Mutations in a nanobody directed at a DksA/TraR zinc finger protein

A leucine near the end of a helix was the most distinctive residue of the site on the target, a bacterial DksA/TraR C4-type zinc finger domain-containing protein. All structures and binding changes described here were computed, and none was checked by experiment.

Target: MAAMDKNKLVHFTKKLLTEYERVQKELGYLQTDIAELEGTSLVTEYEEKSSIEEQKDYILNFLTHDAAELKEIQLALQKTLDGTYGICERCGQTIEEDRLEAVPTGRYCKKCEEELEKEQR

Starting nanobody (numbered sequentially): QVQLQESGGGLVQPGGSLTLSCAASGYTDGLILTGWFRQAPGKENEGVAAISASSLFITYADSVKGRFTISRDNAKDTVYLRMNSLKPEDTAIYYCASLFEDPDTGDVELYWGQGTQVTVSS

This is the structural model for those sequences.
């Protein structure tokens, strides 16, 4: 396997765990916010109910994004345990460290990311 | 020097339950993550479940989700894997592994236990 330096592996593991806990905390706040909106559904039917539904739609969109992000972080953390973190899923080469620094959940090296973007067009 | 000791393995019938324990000794405040892994005869090592030192991060392999529960008792320095609804395909040697960082040197070590056998057969 590509030999990521132990110190770099710990750096990314801590970074991933920190981000996981931050996003999980945010998700908890959003779930509380949606519960409070549902608990205040005694507002007037035609004006404030419409505004409440718009706020619920915004919160649900953030919940969906946070859930997807947590899944990506979970997969990356599992890779740190099985020794495959930082390996491009397409070509098997090591992902560039500066790419992982920017996006710790990154799955592809620079070259493969560019190829995938071309294939989408 | 961290030492990990698994226990709780054994022979059970399909549908049965076991709880595995991973007791840590000799470790400092450098714990990052503990995971359970398993290796069946002729198969690759498979991650089963993991839990962070804070217990805020917990994950499971899809094959065990809903049947297995990982937890941590910090007072005993022990991680548990409660396995319910066991299937023949859960038969494997189960290992715990913990990732530690030495706070003084920054050295990172991954420690493995010796493994405990789980056999699910009729």

That leucine, target L81, met binder L33 and F37 in the starting model. Along the largely helical site, CDR2 lay against target L17, Y20, E21, Q74 and L77, and CDR3 against K6, V10, T13 and K14. Each candidate was made from, and compared with, the best design so far, called the baseline. All mutations were in the binder.

(1) S52→Y replaced a CDR2 serine that grazed target L17. The variant's predicted affinity decreased. No reliable binding pose emerged, perhaps because a large ring did not fit so near the helix. Serine was kept.

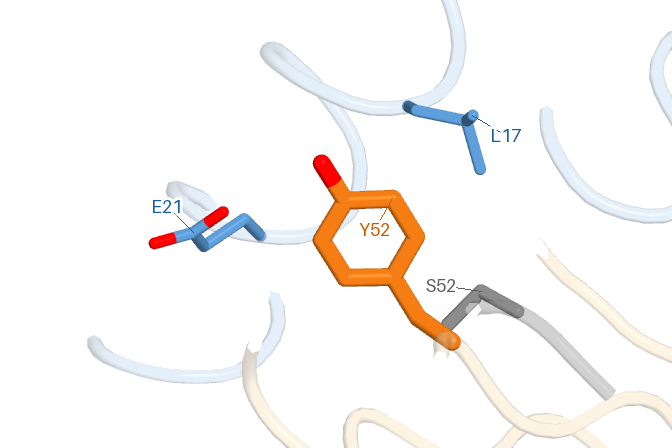
S52→Y beside target L17 and E21, with the old side chain gray, the new one orange and target residues blue, as in all close-ups. Each close-up shows one of several predicted models, with close polar atoms joined by dashes; some don't hold up in repeat predictions, and the text doesn't count them.

(2) I32→V/L56→G shortened a CDR1 residue resting on target V10 and removed a CDR2 side chain resting on E21. The prediction was a probable improvement, and the pair entered the baseline. V32 lightly touched target T13 and L17, G56 made no lasting contact, and binder L99 gained V10. Less bulk may have let the loops settle, but neither mutation could be credited alone.

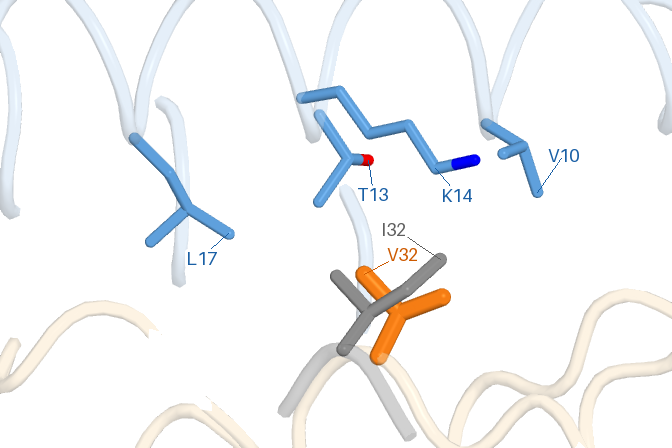
I32→V with target V10, T13, K14 and L17.

(3) F57→W enlarged the CDR2 ring that lay against target L17, Y20, Q74 and L77. The complex was predicted to be looser than the baseline's. No dependable pose was found, suggesting that this mostly hydrophobic patch suited the shape of a single ring.

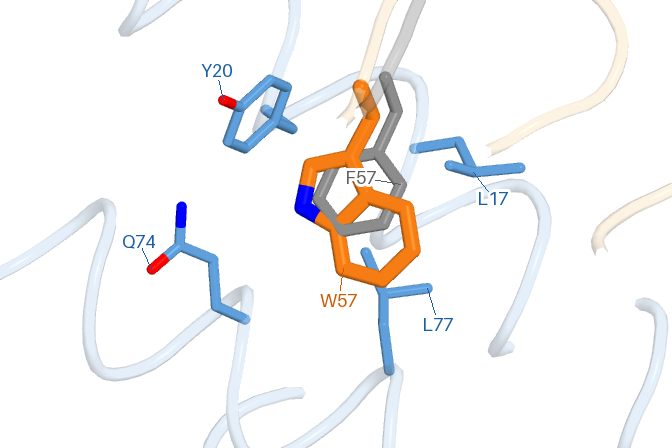
F57→W with target L17, Y20, Q74 and L77.

(4) V32→T put a hydroxyl in place of one methyl of the CDR1 valine that brushed target T13 and L17. In the model, it seemed to hurt binding. The binder's placement became uncertain. As the two side chains are similar in size, added polarity was the likely cause.

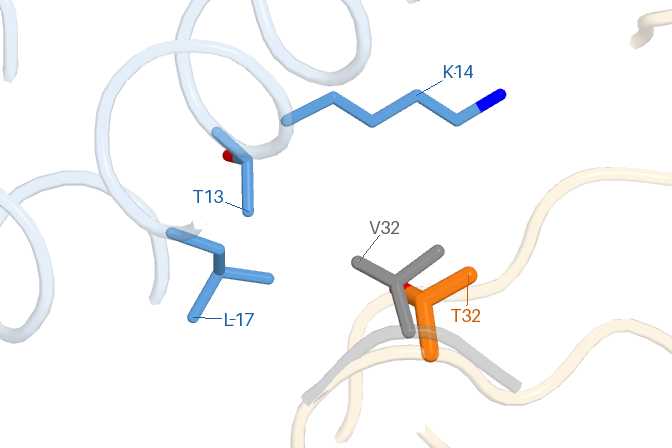
V32→T with target T13, K14 and L17.

(5) L33→I moved the branch point of a CDR1 side chain touching target L77 and L81. Predicted binding was roughly preserved. I33 kept L81 but lost L77, so a similar hydrophobic residue was apparently tolerated. With no clear gain, leucine stayed.

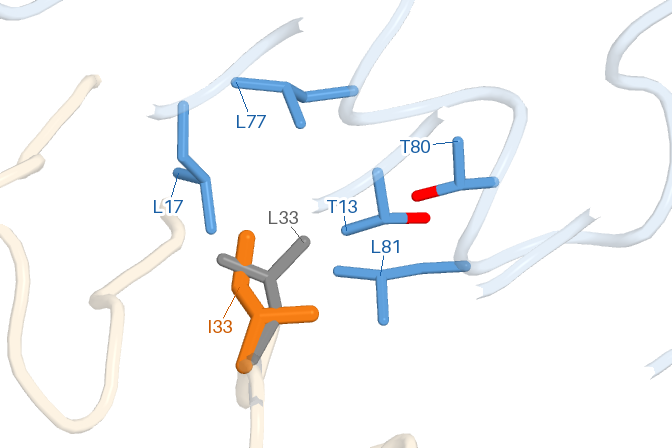
L33→I with target T13, L17, L77, T80 and L81.

(6) G35→V added a side chain where CDR1 only just reached target L81. Computed affinity fell. The variant had no well-defined pose, possibly because valine took up room that L81 needed.

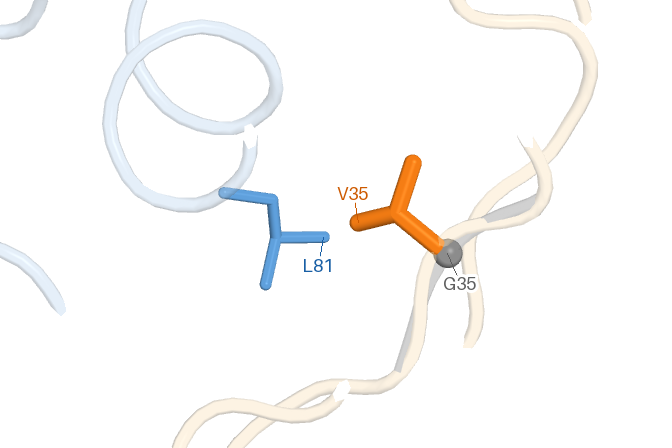
G35→V, laid onto the baseline pose, with target L81.

(7) V108→Q/L110→W changed two CDR3 residues, the first lying on target K6 and V10 and the second on L81. The model indicated a probable impairment, and a large one. No trustworthy pose remained. Both replacements were bulkier and could have crowded the interface, but their effects were not separated.

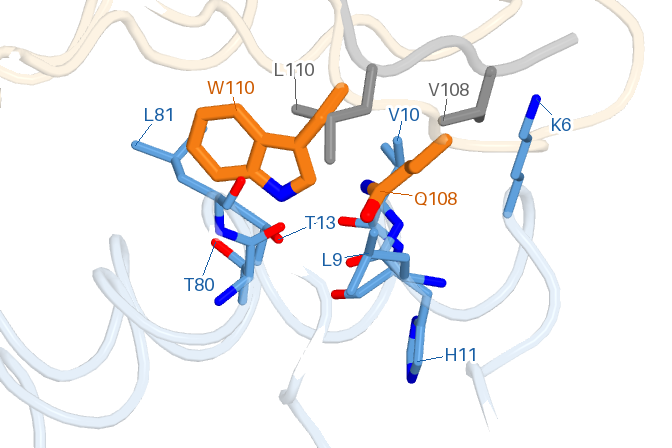
V108→Q/L110→W, laid onto the baseline pose, with nearby target residues including K6, V10 and L81.

(8) A97→L enlarged a CDR3 alanine at the edge of target L81. The modelled complex was likely much looser than the baseline's. It lacked a credible pose, which again suggested little spare space around L81.

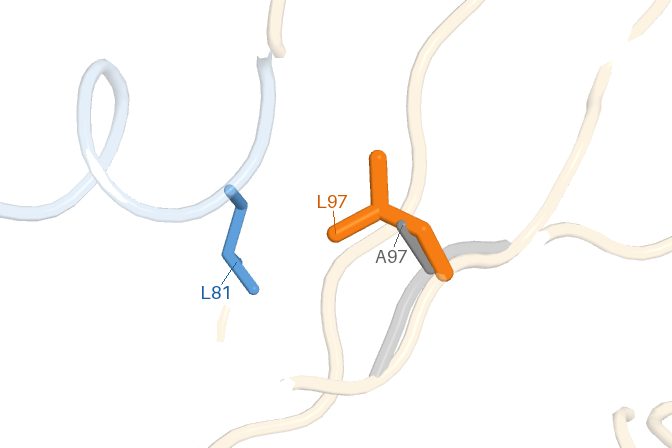
A97→L, laid onto the baseline pose, with target L81.

(9) S98→F placed an aromatic ring at the next CDR3 position, where serine had skimmed target L81. It seemed to help predicted binding and joined the baseline. F98 itself had no persistent target contact, but binder V32 now met K14, L33 met T13, and A97 sat more firmly on L81. The benefit was probably indirect, perhaps through support of the loops.

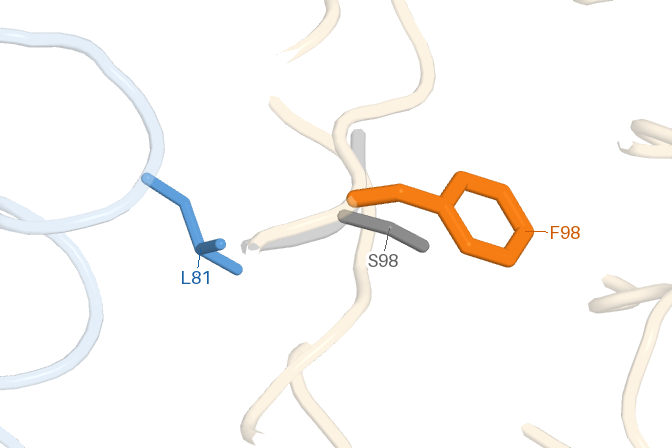
S98→F with target L81.

(10) F57→K exchanged the CDR2 ring on target L17, Y20, Q74 and L77 for a flexible, charged chain. Predicted binding was greatly diminished. The model gave no reliable pose. Lysine lacks a flat face, and burying its charge against leucines would be costly.

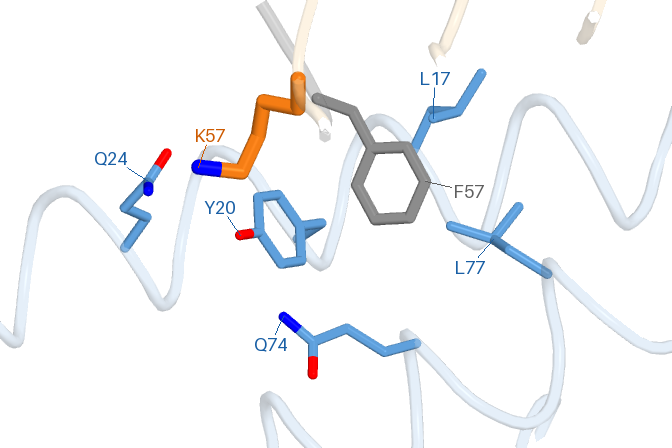
F57→K, laid onto the baseline pose, with target L17, Y20, Q24, Q74 and L77.

(11) G35→M/A97→Y enlarged a CDR1 glycine that grazed target L81 and a CDR3 alanine that rested on it. Expected affinity dropped sharply. No convincing pose was obtained. Blame could not be divided, but crowding would also explain the earlier single mutations at both positions.

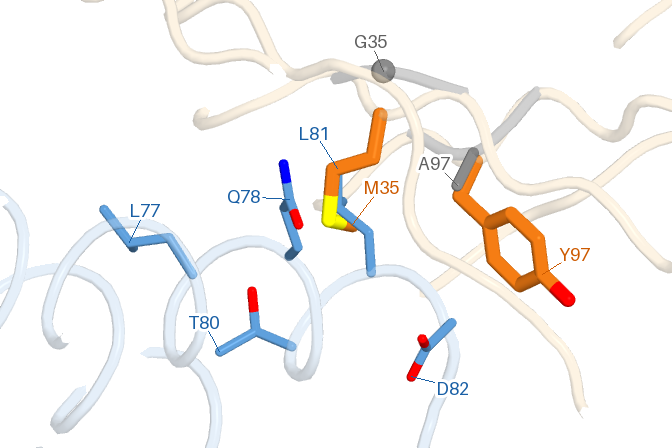
G35→M/A97→Y, laid onto the baseline pose, with target L77, Q78, T80, L81 and D82.

(12) V32→I restored the original CDR1 residue where valine now lay against target K14. The computed verdict was a probable impairment. I32 touched both V10 and K14, so the contacts did not explain the loss. Together with the threonine result, this suggested a preference for a compact, nonpolar residue, and valine was retained.

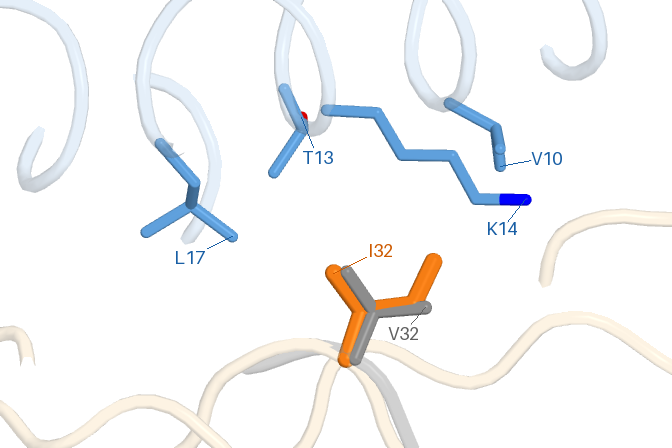
V32→I with target V10, T13, K14 and L17.

(13) E101→Q neutralized the CDR3 glutamate that rested on target V10 and formed a salt bridge with K14. The complex was expected to be looser than the baseline's. Q101 kept V10 and hydrogen-bonded to K14, while binder V32, L33 and V108 lost contact with target K14, T13 and N7, respectively. The charge pair probably helped hold neighboring residues in place.

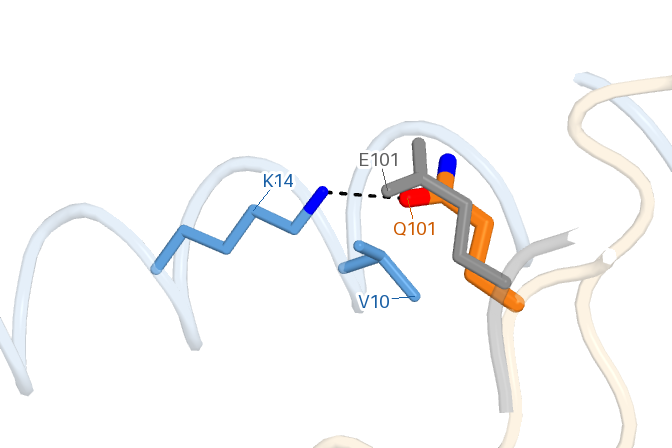
E101→Q with target V10 and K14.

(14) V108→A trimmed a CDR3 side chain lying on target K6, N7 and V10. It appeared to help binding in the model and was carried forward. A108 kept those partners and added a backbone hydrogen bond to N7. Binder L110 gained target K6, and V32 shifted from K14 to T13. The smaller side chain probably let the loop approach the helix more closely.

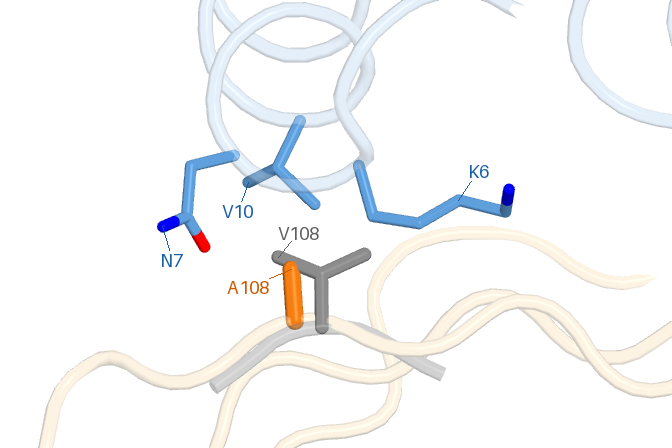
V108→A with target K6, N7 and V10.

(15) L33→N put a polar amide in CDR1 where leucine spanned target T13, L77 and L81. Modelled binding was strongly diminished. The binder found no dependable pose. Since isoleucine had been tolerated, the position seemed to need hydrophobicity more than an exact shape.

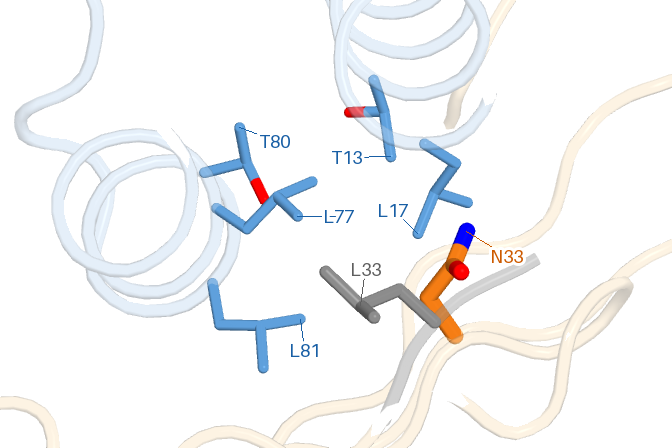
L33→N, laid onto the baseline pose, with target T13, L17, L77, T80 and L81.

(16) F57→G removed the CDR2 side chain covering target L17, Y20, Q74 and L77. Predicted affinity decreased greatly. G57 made no stable contact. Binder T59 traded target Q78 for Y20, L99 lost V10, and D107 gained K6. The backbone hydrogen bond of A108 moved from N7 to the backbone of K6. These distant shifts suggested that the ring had helped position the whole binder.

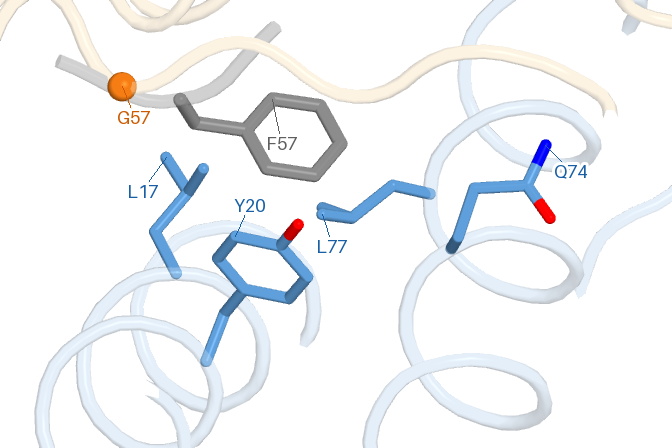
F57→G with target L17, Y20, Q74 and L77.

The best design was candidate 14, carrying I32→V/L56→G/S98→F/V108→A. It was predicted to bind far better than the starting nanobody, although its modelled interface was only moderately certain.

Final nanobody: QVQLQESGGGLVQPGGSLTLSCAASGYTDGLVLTGWFRQAPGKENEGVAAISASSGFITYADSVKGRFTISRDNAKDTVYLRMNSLKPEDTAIYYCAFLFEDPDTGDAELYWGQGTQVTVSS

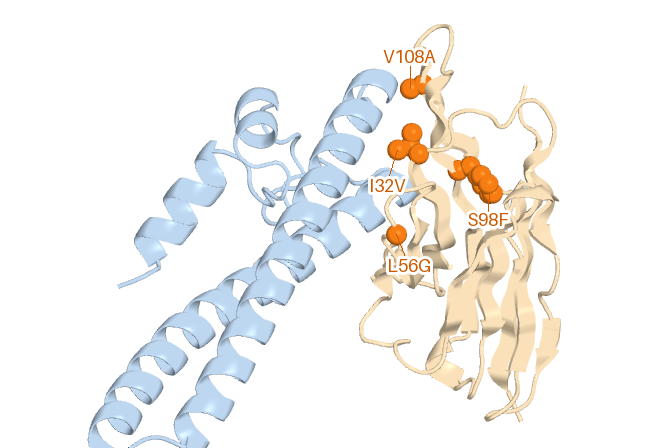
The final complex, with the target pale blue, the binder pale orange and side chains that differ from the start as orange spheres.

The predictions favored a close hydrophobic fit in two places. Target L17, Y20, Q74 and L77 were best served by phenylalanine at binder position 57, with S52 and T59 alongside. Target L81 was surrounded by binder L33, F37, A97 and L110, with W112 hydrogen-bonding to its backbone. There, the predictions favored leucine or isoleucine at 33 and small residues at 35 and 97. Along the helix bearing target K6 to K14, they favored valine at 32, glutamate at 101 to pair with K14, and alanine at 108 to bring the backbone near N7. Phenylalanine at 98 appeared to help indirectly, while glycine at 56 was never tested alone. They disfavored added bulk at 32, 35, 52 and 97, joint enlargement of 108 and 110, polar residues at 32 or 33, loss of charge at 101, and every replacement tried for F57.